Side-chain substitutions in a minibinder against a Pseudomonas DUF596 protein

The target was a DUF596 domain-containing protein from Pseudomonas, with this sequence: MKISDETYRQIAELGEGFDVNALWLNLAQALSQSGFEERKTLFLQLLRRLLTEGRVKLAADSFLTGSVEEQVDAYLQAFPDEGQLDEDVFWLNSKGECWVPGGLVWCFEDGREVWT

The starting design was a minibinder of 69 residues: SRPLTKEERVEAVKEFVKEIFGEDADSKFAQAVIAKYEQGKGPKLDTEEEVREFIERLKKQYLLQKALQ

Predicted complex (target, then binder):
């Protein structure tokens, strides 16, 4: 399964400057009825594409290292099981802990970087 | 001026969440931001002005997410 170019552009535009929670929520809005596994797969495709196109970088207090594929894999490996995500804040798990390897840093053509 | 220490950054985040989120400072989103910084996982912000601007951006995100609900 694969997000369309139109859906990708829509989600990226709406989420520009915001954290991964916005991407997760906007993805659900774009998908009429999707299960957790489909949404997770599509989220990782979205993240991979944003990284590949250079629109975002990932950082905790500093930038993550490694290839795009290594960083997406880090997200996959850290991704909580269904029911273990916080219901309201995507980057929290059910224990209230930040689970993401890094948050988004939006990179604009003028060289600005917006940390989330 | 000198970059904020990690501890100073956490305190600034708490202060500006209270100031900027106001009544919504007790929201799960606002508290999650504080917890993220307490875990040392938040962006490295070097000045109080940068922290304020960051929290203001997060308030806009919070309002946008709330409107989608």
């Amino acid at each position: 399964m694969k997000i369309s170019d139109e859906t990708y552009r829509q989600i990226a535009e709406l989420g520009e400057g915001f954290d991964v929670n916005a991407l997760w929520l906007n993805l659900a809005q774009a998908l009429s009825q999707s299960g957790f596994e489909e949404r997770k797969t599509l989220f990782l495709q979205l993240l991979r594409r944003l990284l590949t196109e250079g629109r975002v970088k990932l950082a905790a207090d500093s930038f993550l290292t490694g290839s795009v594929e290594e960083q997406v894999d880090a997200y996959l490996q850290a991704f909580p099981d269904e029911g273990q995500l916080d219901e309201d804040v995507f980057w929290l798990n059910s224990k209230g802990e930040c689970w993401v390897p890094g948050g988004l840093v939006w990179c604009f053509e003028d060289g600005r970087e917006v940390w989330t | 001026s000198r970059p904020l220490t990690k501890e100073e950054r956490v305190e600034a985040v708490k202060e500006f969440v209270k100031e900027i989120f106001g009544e919504d400072a007790d929201s799960k989103f606002a508290q999650a931001v504080i917890a993220k910084y307490e875990q040392g996982k938040g962006p490295k912000l070097d000045t109080e002005e940068e922290v304020r601007e960051f929290i203001e951006r997060l308030k806009k995100q919070y309002l946008l997410q709330k409107a989608l609900q």

Let us begin with the site. The binder's second helix lay against a hydrophobic patch formed by target V89, W91, L92 and C98, beside the acidic D86 and D88. The loop that followed reached target W115 and T116, and the third helix ran from there past target F18 and D19 to N21 and L25. All structures and binding outcomes here were computed predictions, and none was measured.

The first step was Q39E, at a second-helix glutamine that only grazed target E97 and C98. With this substitution, the predicted verdict for binding was essentially no change, so the starting design stayed. The glutamate found no steady partner, and binder P43 lost its contact with target T116. Apparently these contacts contributed little here.

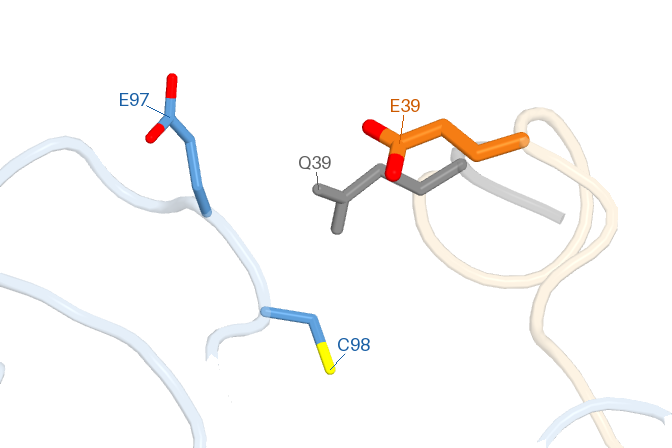
Q39E is shown near target E97 and C98, with the old side chain gray, the new one orange and the target's residues blue. Dashes in these pictures mark polar contacts in a single prediction; the text follows the consensus of the predictions, so the two can differ.

Next came A32V/K36V/G42V. Binder A32 had rested on target W91 and L92, K36 had lain against W91 and C98, and the loop residue G42 had brushed A60 and D61. This form was predicted to grip the target far less tightly. It could not be placed reliably on the target, leaving no contacts to interpret. Branched valines may have crowded the patch or strained the loop.

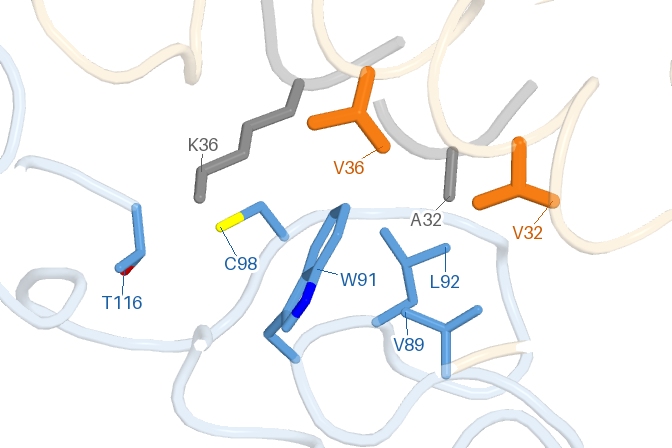
K36V and A32V are shown with target V89, W91, L92, C98 and T116.

In K28F/L64N/L68Q, the binder's old lysine had formed salt bridges with target D86 and D88, while on the third helix L64 had touched target F18 and L68 had skimmed N26 and Q29. The computed verdict was destabilizing for binding. No trustworthy arrangement of the complex emerged, so the loss of charge pairing and hydrophobic surface was only a plausible explanation.

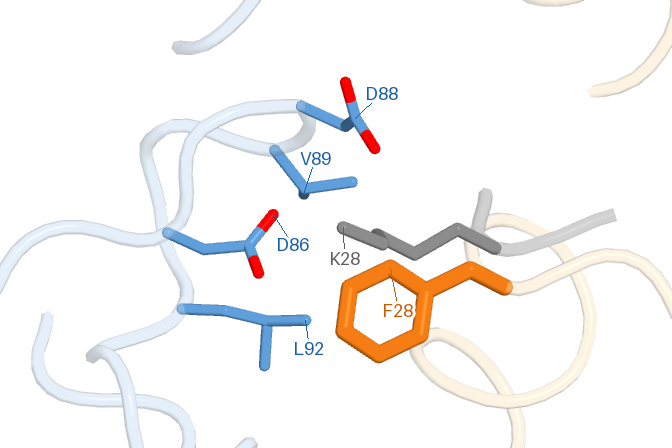
K28F is shown with target D86, D88, V89 and L92.

L64Q changed only the leucine that lay against target F18. Once it was introduced, the prediction was a large improvement, and this became the best design so far. The glutamine kept the F18 contact and added hydrogen bonds to target N26 and the backbone of L14, although binder K28 lost some contact with the acidic pair. Engaging more of the surface around F18 probably accounted for the gain.

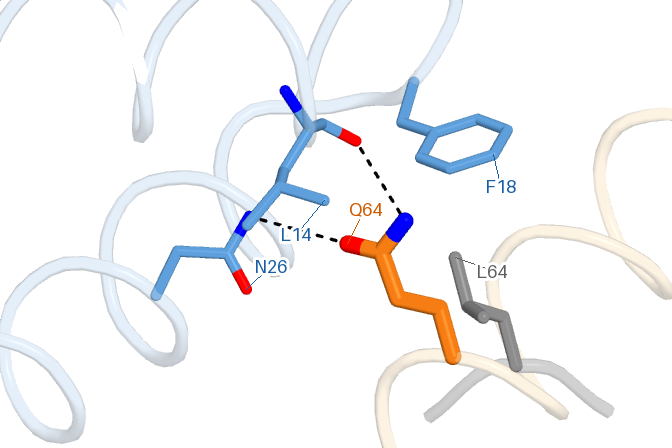
L64Q is shown with target L14, F18 and N26.

With Q64 carried forward, P43W replaced the loop proline that sat on target W115 and T116. The tryptophan form was expected to hold the target less tightly. It still met W115 and made a backbone-to-backbone hydrogen bond with target A60, but no longer covered T116. The compact, rigid proline may have shaped the loop better.

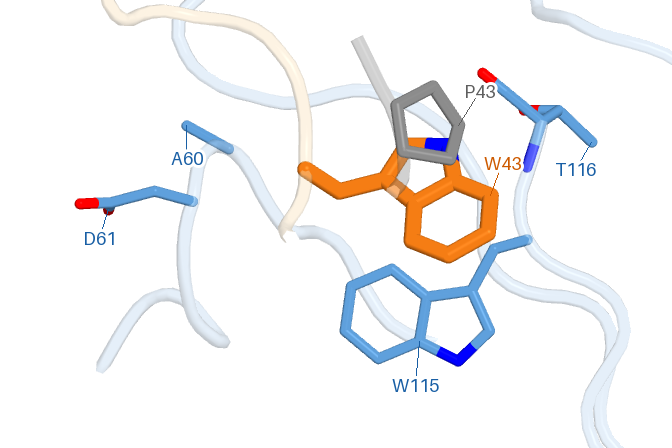
P43W is shown with target A60, D61, W115 and T116.

Q65A shortened a third-helix glutamine that had hydrogen-bonded to target N21 and leaned on L25. The change was modelled as destabilizing for binding. Alanine scarcely reached either residue, and binder Q61 lost a hydrogen bond to target D19. This suggested that position 65 needed some length to span the gap.

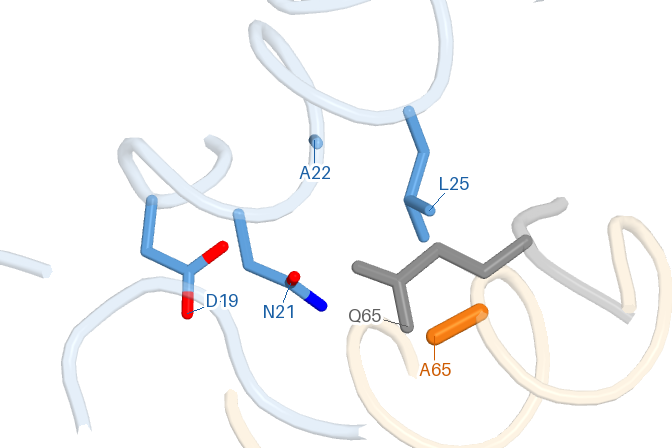
Q65A is shown with target D19, N21, A22 and L25.

V33T/Q65M/L68R altered that same glutamine, along with binder V33, which touched target W91, and L68, which touched target Q29. With these in place, the predicted verdict was impairment. Methionine kept the L25 contact without the N21 hydrogen bond, and the threonine and arginine made only glancing contacts. Binder K28 gained contacts, but apparently too little to offset those losses.

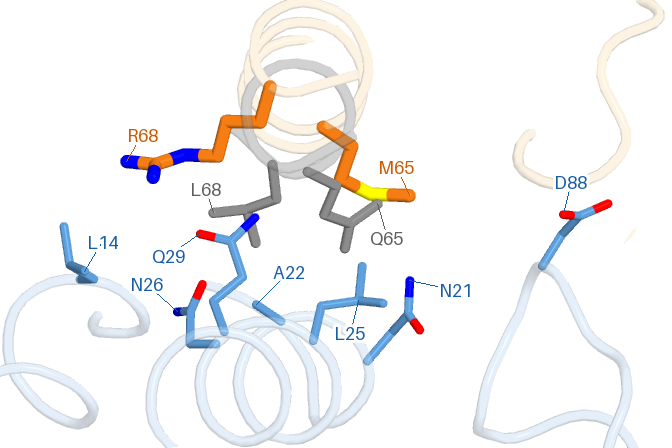
Q65M and L68R are shown with target L14, N21, A22, L25, N26, Q29 and D88.

The next step was F29Y/P43D/R57P. Binder F29 had lightly touched target D19, N21 and V89, P43 had covered W115 and T116, and R57 had met V114 and hydrogen-bonded to the W115 backbone. This form was predicted to bind far more weakly. Its position on the target was uncertain. Proline inside the third helix was one suspect, since it lacks the amide hydrogen that helices rely on.

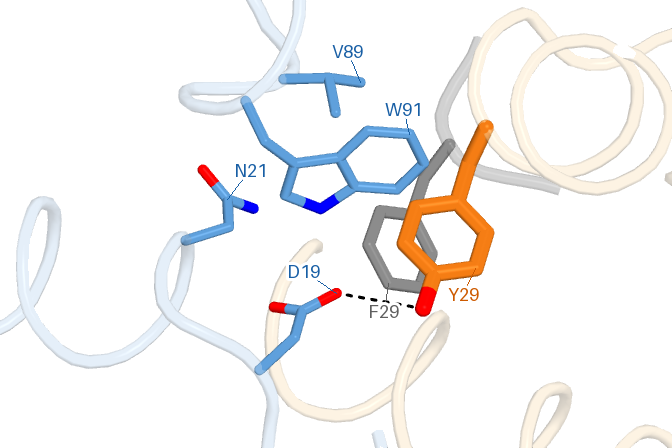
F29Y is shown with target D19, N21, V89 and W91.

In K28P/Q64E/L68R, the lysine had paired with target D86 and touched D88, the glutamine had engaged L14, F18 and N26, and the leucine had rested on Q29. The computed verdict was strongly destabilizing. There was no dependable model of the complex, though trading a lysine for proline and adding a glutamate might well suit this acidic site poorly.

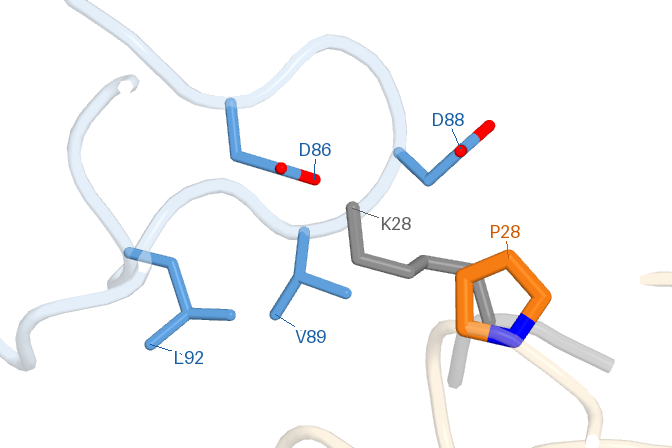
K28P is shown with target D86, D88, V89 and L92.

Y37F/Q64W combined a change at binder Y37, which had no steady target contact, with another at the glutamine facing target L14, F18 and N26. When the pair was introduced, predicted binding improved greatly, making it the best design so far. The tryptophan gave up the hydrogen bonds and spread over target F18, A22 and N26. Binder F37 stayed off the interface, while Q39 gained a hydrogen bond to the backbone of target G96. The broad indole ring was the likelier cause, although neither substitution was tried alone.

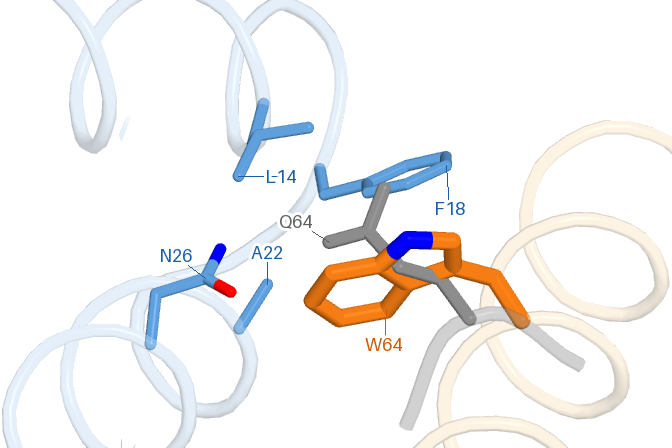
Q64W is shown with target L14, F18, A22 and N26.

On that background, K60L/Q65E replaced a third-helix lysine lying against target F18 and the glutamine at target N21 and L25. This form was expected to grip less tightly. The leucine hardly reached F18. The glutamate kept both contacts and added a hydrogen bond to the backbone of target A22, but brought its negative charge close to target D19. Repulsion may have outweighed the extra bond.

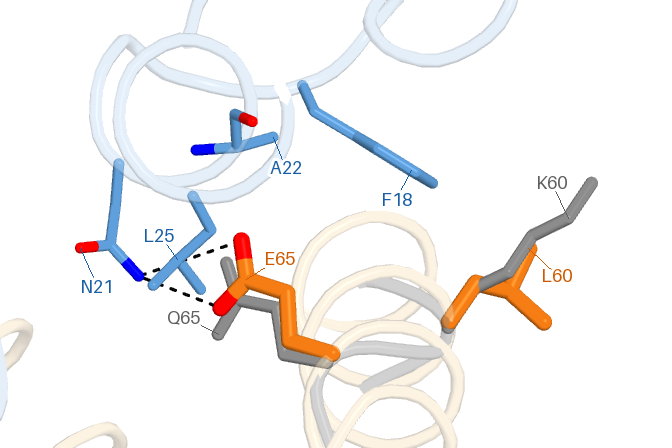
Q65E and K60L are shown with target F18, N21, A22 and L25.

Q65S put a small polar residue in place of the same glutamine, the partner of target N21 and L25. It was predicted to be strongly destabilizing for binding. Serine lost the N21 hydrogen bond and only grazed L25, and contacts shifted along the binder's second helix and loop. As with alanine, the side chain was probably too short.

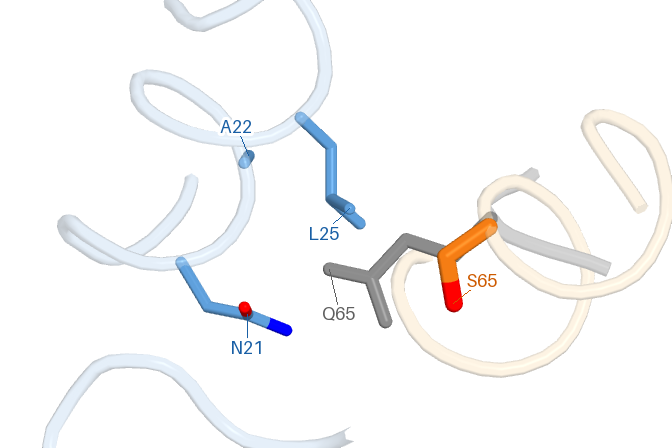
Q65S is shown with target N21, A22 and L25.

Then came V33I/F54N/L58S. Binder V33 had touched target W91, F54 had lain on W115 and T116, and L58 had brushed D19. With these substitutions, the computed verdict was improvement, and all three entered the best design so far. Isoleucine stayed on W91, asparagine hydrogen-bonded to the W115 backbone, and serine had no steady partner. Binder R57 gave up its own bond to that backbone and gained target G17 and F18, while binder K36 left target C98 and bonded to the T116 backbone. This rearrangement may have helped, but no single substitution could be credited.

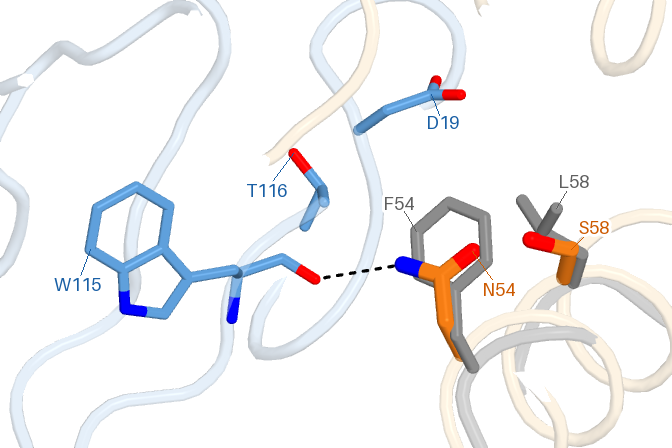
F54N and L58S are shown with target D19, W115 and T116.

In K28V/I33Y/K44N, binder K28 had engaged target D86 and D88, I33 had touched W91, and the loop residue K44 had touched D61. This form was modelled as holding the target less tightly. The new residues still met D88, W91 and D61 respectively, and binder R9 gained a salt bridge to D61. However, the D86 salt bridge was gone and binder R57 left target F18, either of which could have mattered.

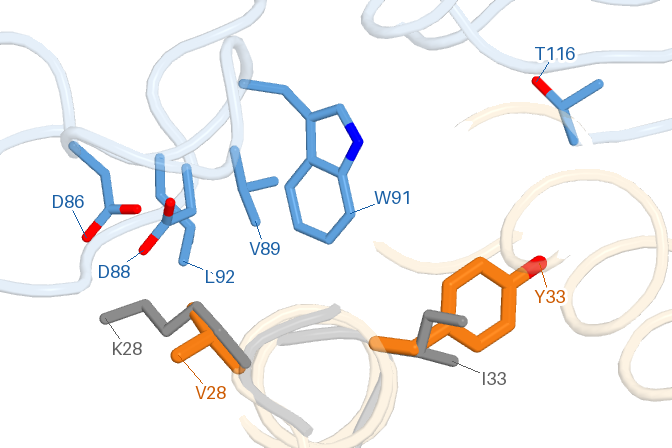
K28V and I33Y are shown with target D86, D88, V89, W91, L92 and T116.

F29Y/W64L/Q65Y changed a phenylalanine that skimmed target D19, N21, V89 and W91, the tryptophan on F18, A22 and N26, and the glutamine on N21 and L25. The predicted verdict was roughly neutral, and the set was not kept. Binder L64 retained only F18, but Y65 covered target F18, A22, L25 and N26 and hydrogen-bonded to N26, while Y29 bonded to target D19. The tyrosines seemed to compensate for the missing tryptophan.

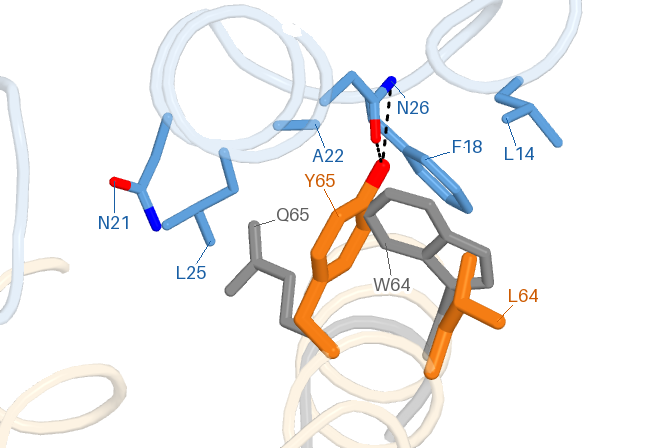
Q65Y and W64L are shown with target L14, F18, N21, A22, L25 and N26.

K60L was then tried alone, at a lysine that by now only brushed target F18. With it introduced, the expectation for binding was little or no change, and the lysine stayed. Leucine settled against F18 without evident benefit. This pointed to Q65E as the trouble in the earlier pair, although the background had changed since.

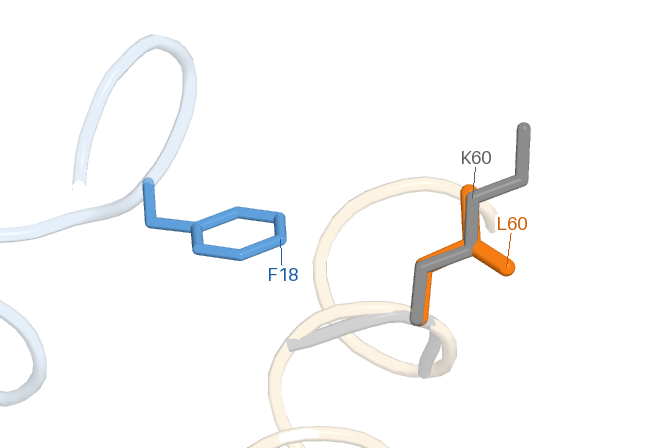
K60L is shown with target F18.

A32L/K36R enlarged two second-helix residues. The alanine had nestled against target V89, W91 and L92, and the lysine had lain on W91 while bonding to the T116 backbone. This form was predicted to grip far less tightly. Arginine kept the backbone bond and leucine kept V89 and L92, but binder positions 32, 33 and 36 all lost their packing on W91. Despite gains elsewhere, binder Q39 also lost its bonds to the backbone of target G96 and C98. The added bulk probably lifted the helix off this patch.

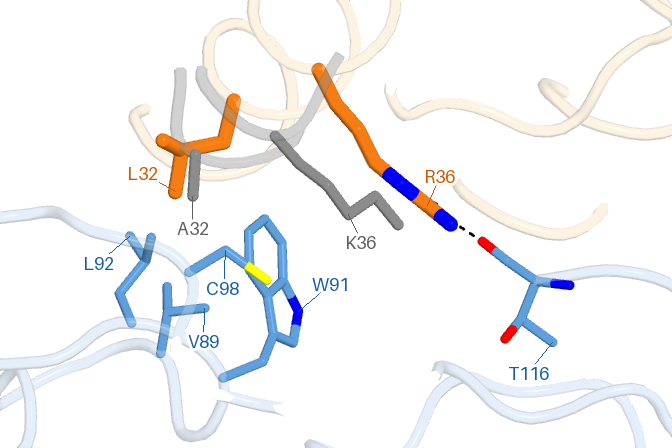
A32L and K36R are shown with target V89, W91, L92, C98 and T116.

In R9Y/N54T/W64R, the first-helix arginine had no steady target contact, the asparagine had bonded to the backbone of target W115, and the tryptophan had covered F18, A22 and N26. The computed verdict was strongly destabilizing. Binder Y9 found no lasting partner, and T54 lost the backbone bond. R64 kept F18 and bonded to the backbone of target L14, but missed A22 and N26. The losses at positions 54 and 64 were the likely causes.

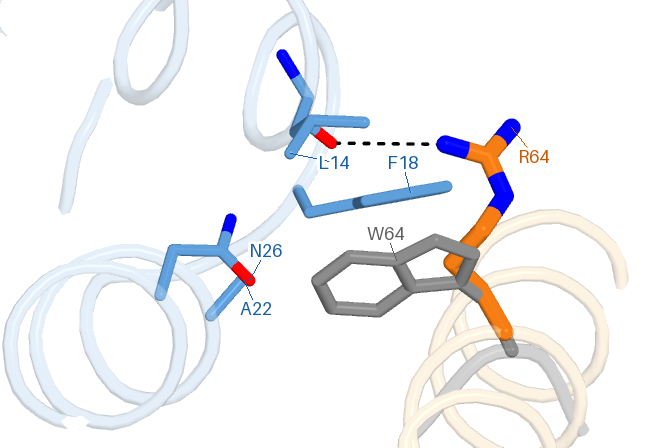
W64R is shown with target L14, F18, A22 and N26.

The best design overall carried V33I/Y37F/F54N/L58S/L64W relative to the start. It was predicted to bind far better than the starting design, with a confidently modelled interface.

Its sequence was: SRPLTKEERVEAVKEFVKEIFGEDADSKFAQAIIAKFEQGKGPKLDTEEEVRENIERSKKQYLWQKALQ

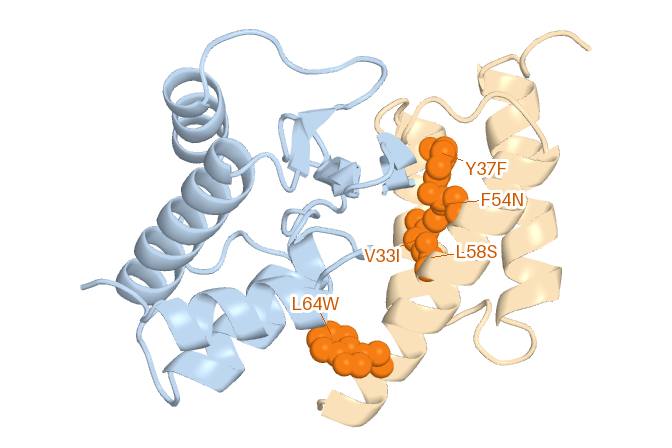
The whole final complex is shown with the target pale blue, the binder pale orange and the side chains that differ from the start as orange spheres.

So what did this target want from a binder? On the third helix, the predictions favored a residue at 64 that reached beyond target F18 to N26, with glutamine doing well and tryptophan, accompanied by F37, doing best. At 65 they favored a long, uncharged side chain able to hydrogen-bond, such as glutamine, with tyrosine tolerated in one combination. The best design also used Q61 against target F18 and D19, R57 against G17, F18 and V114, and N54 against the W115 backbone.

On the second helix and loop, the predictions favored a small A32, an aliphatic residue at 33 and K36 around target W91, with K28 beside the acidic pair and P43 on W115 and T116. They disfavored short side chains at 65 and tryptophan at 43. On the less direct evidence of combined substitutions, they also argued against negative charge near target D19, added bulk at 32 and 36, and proline in the contacting helices.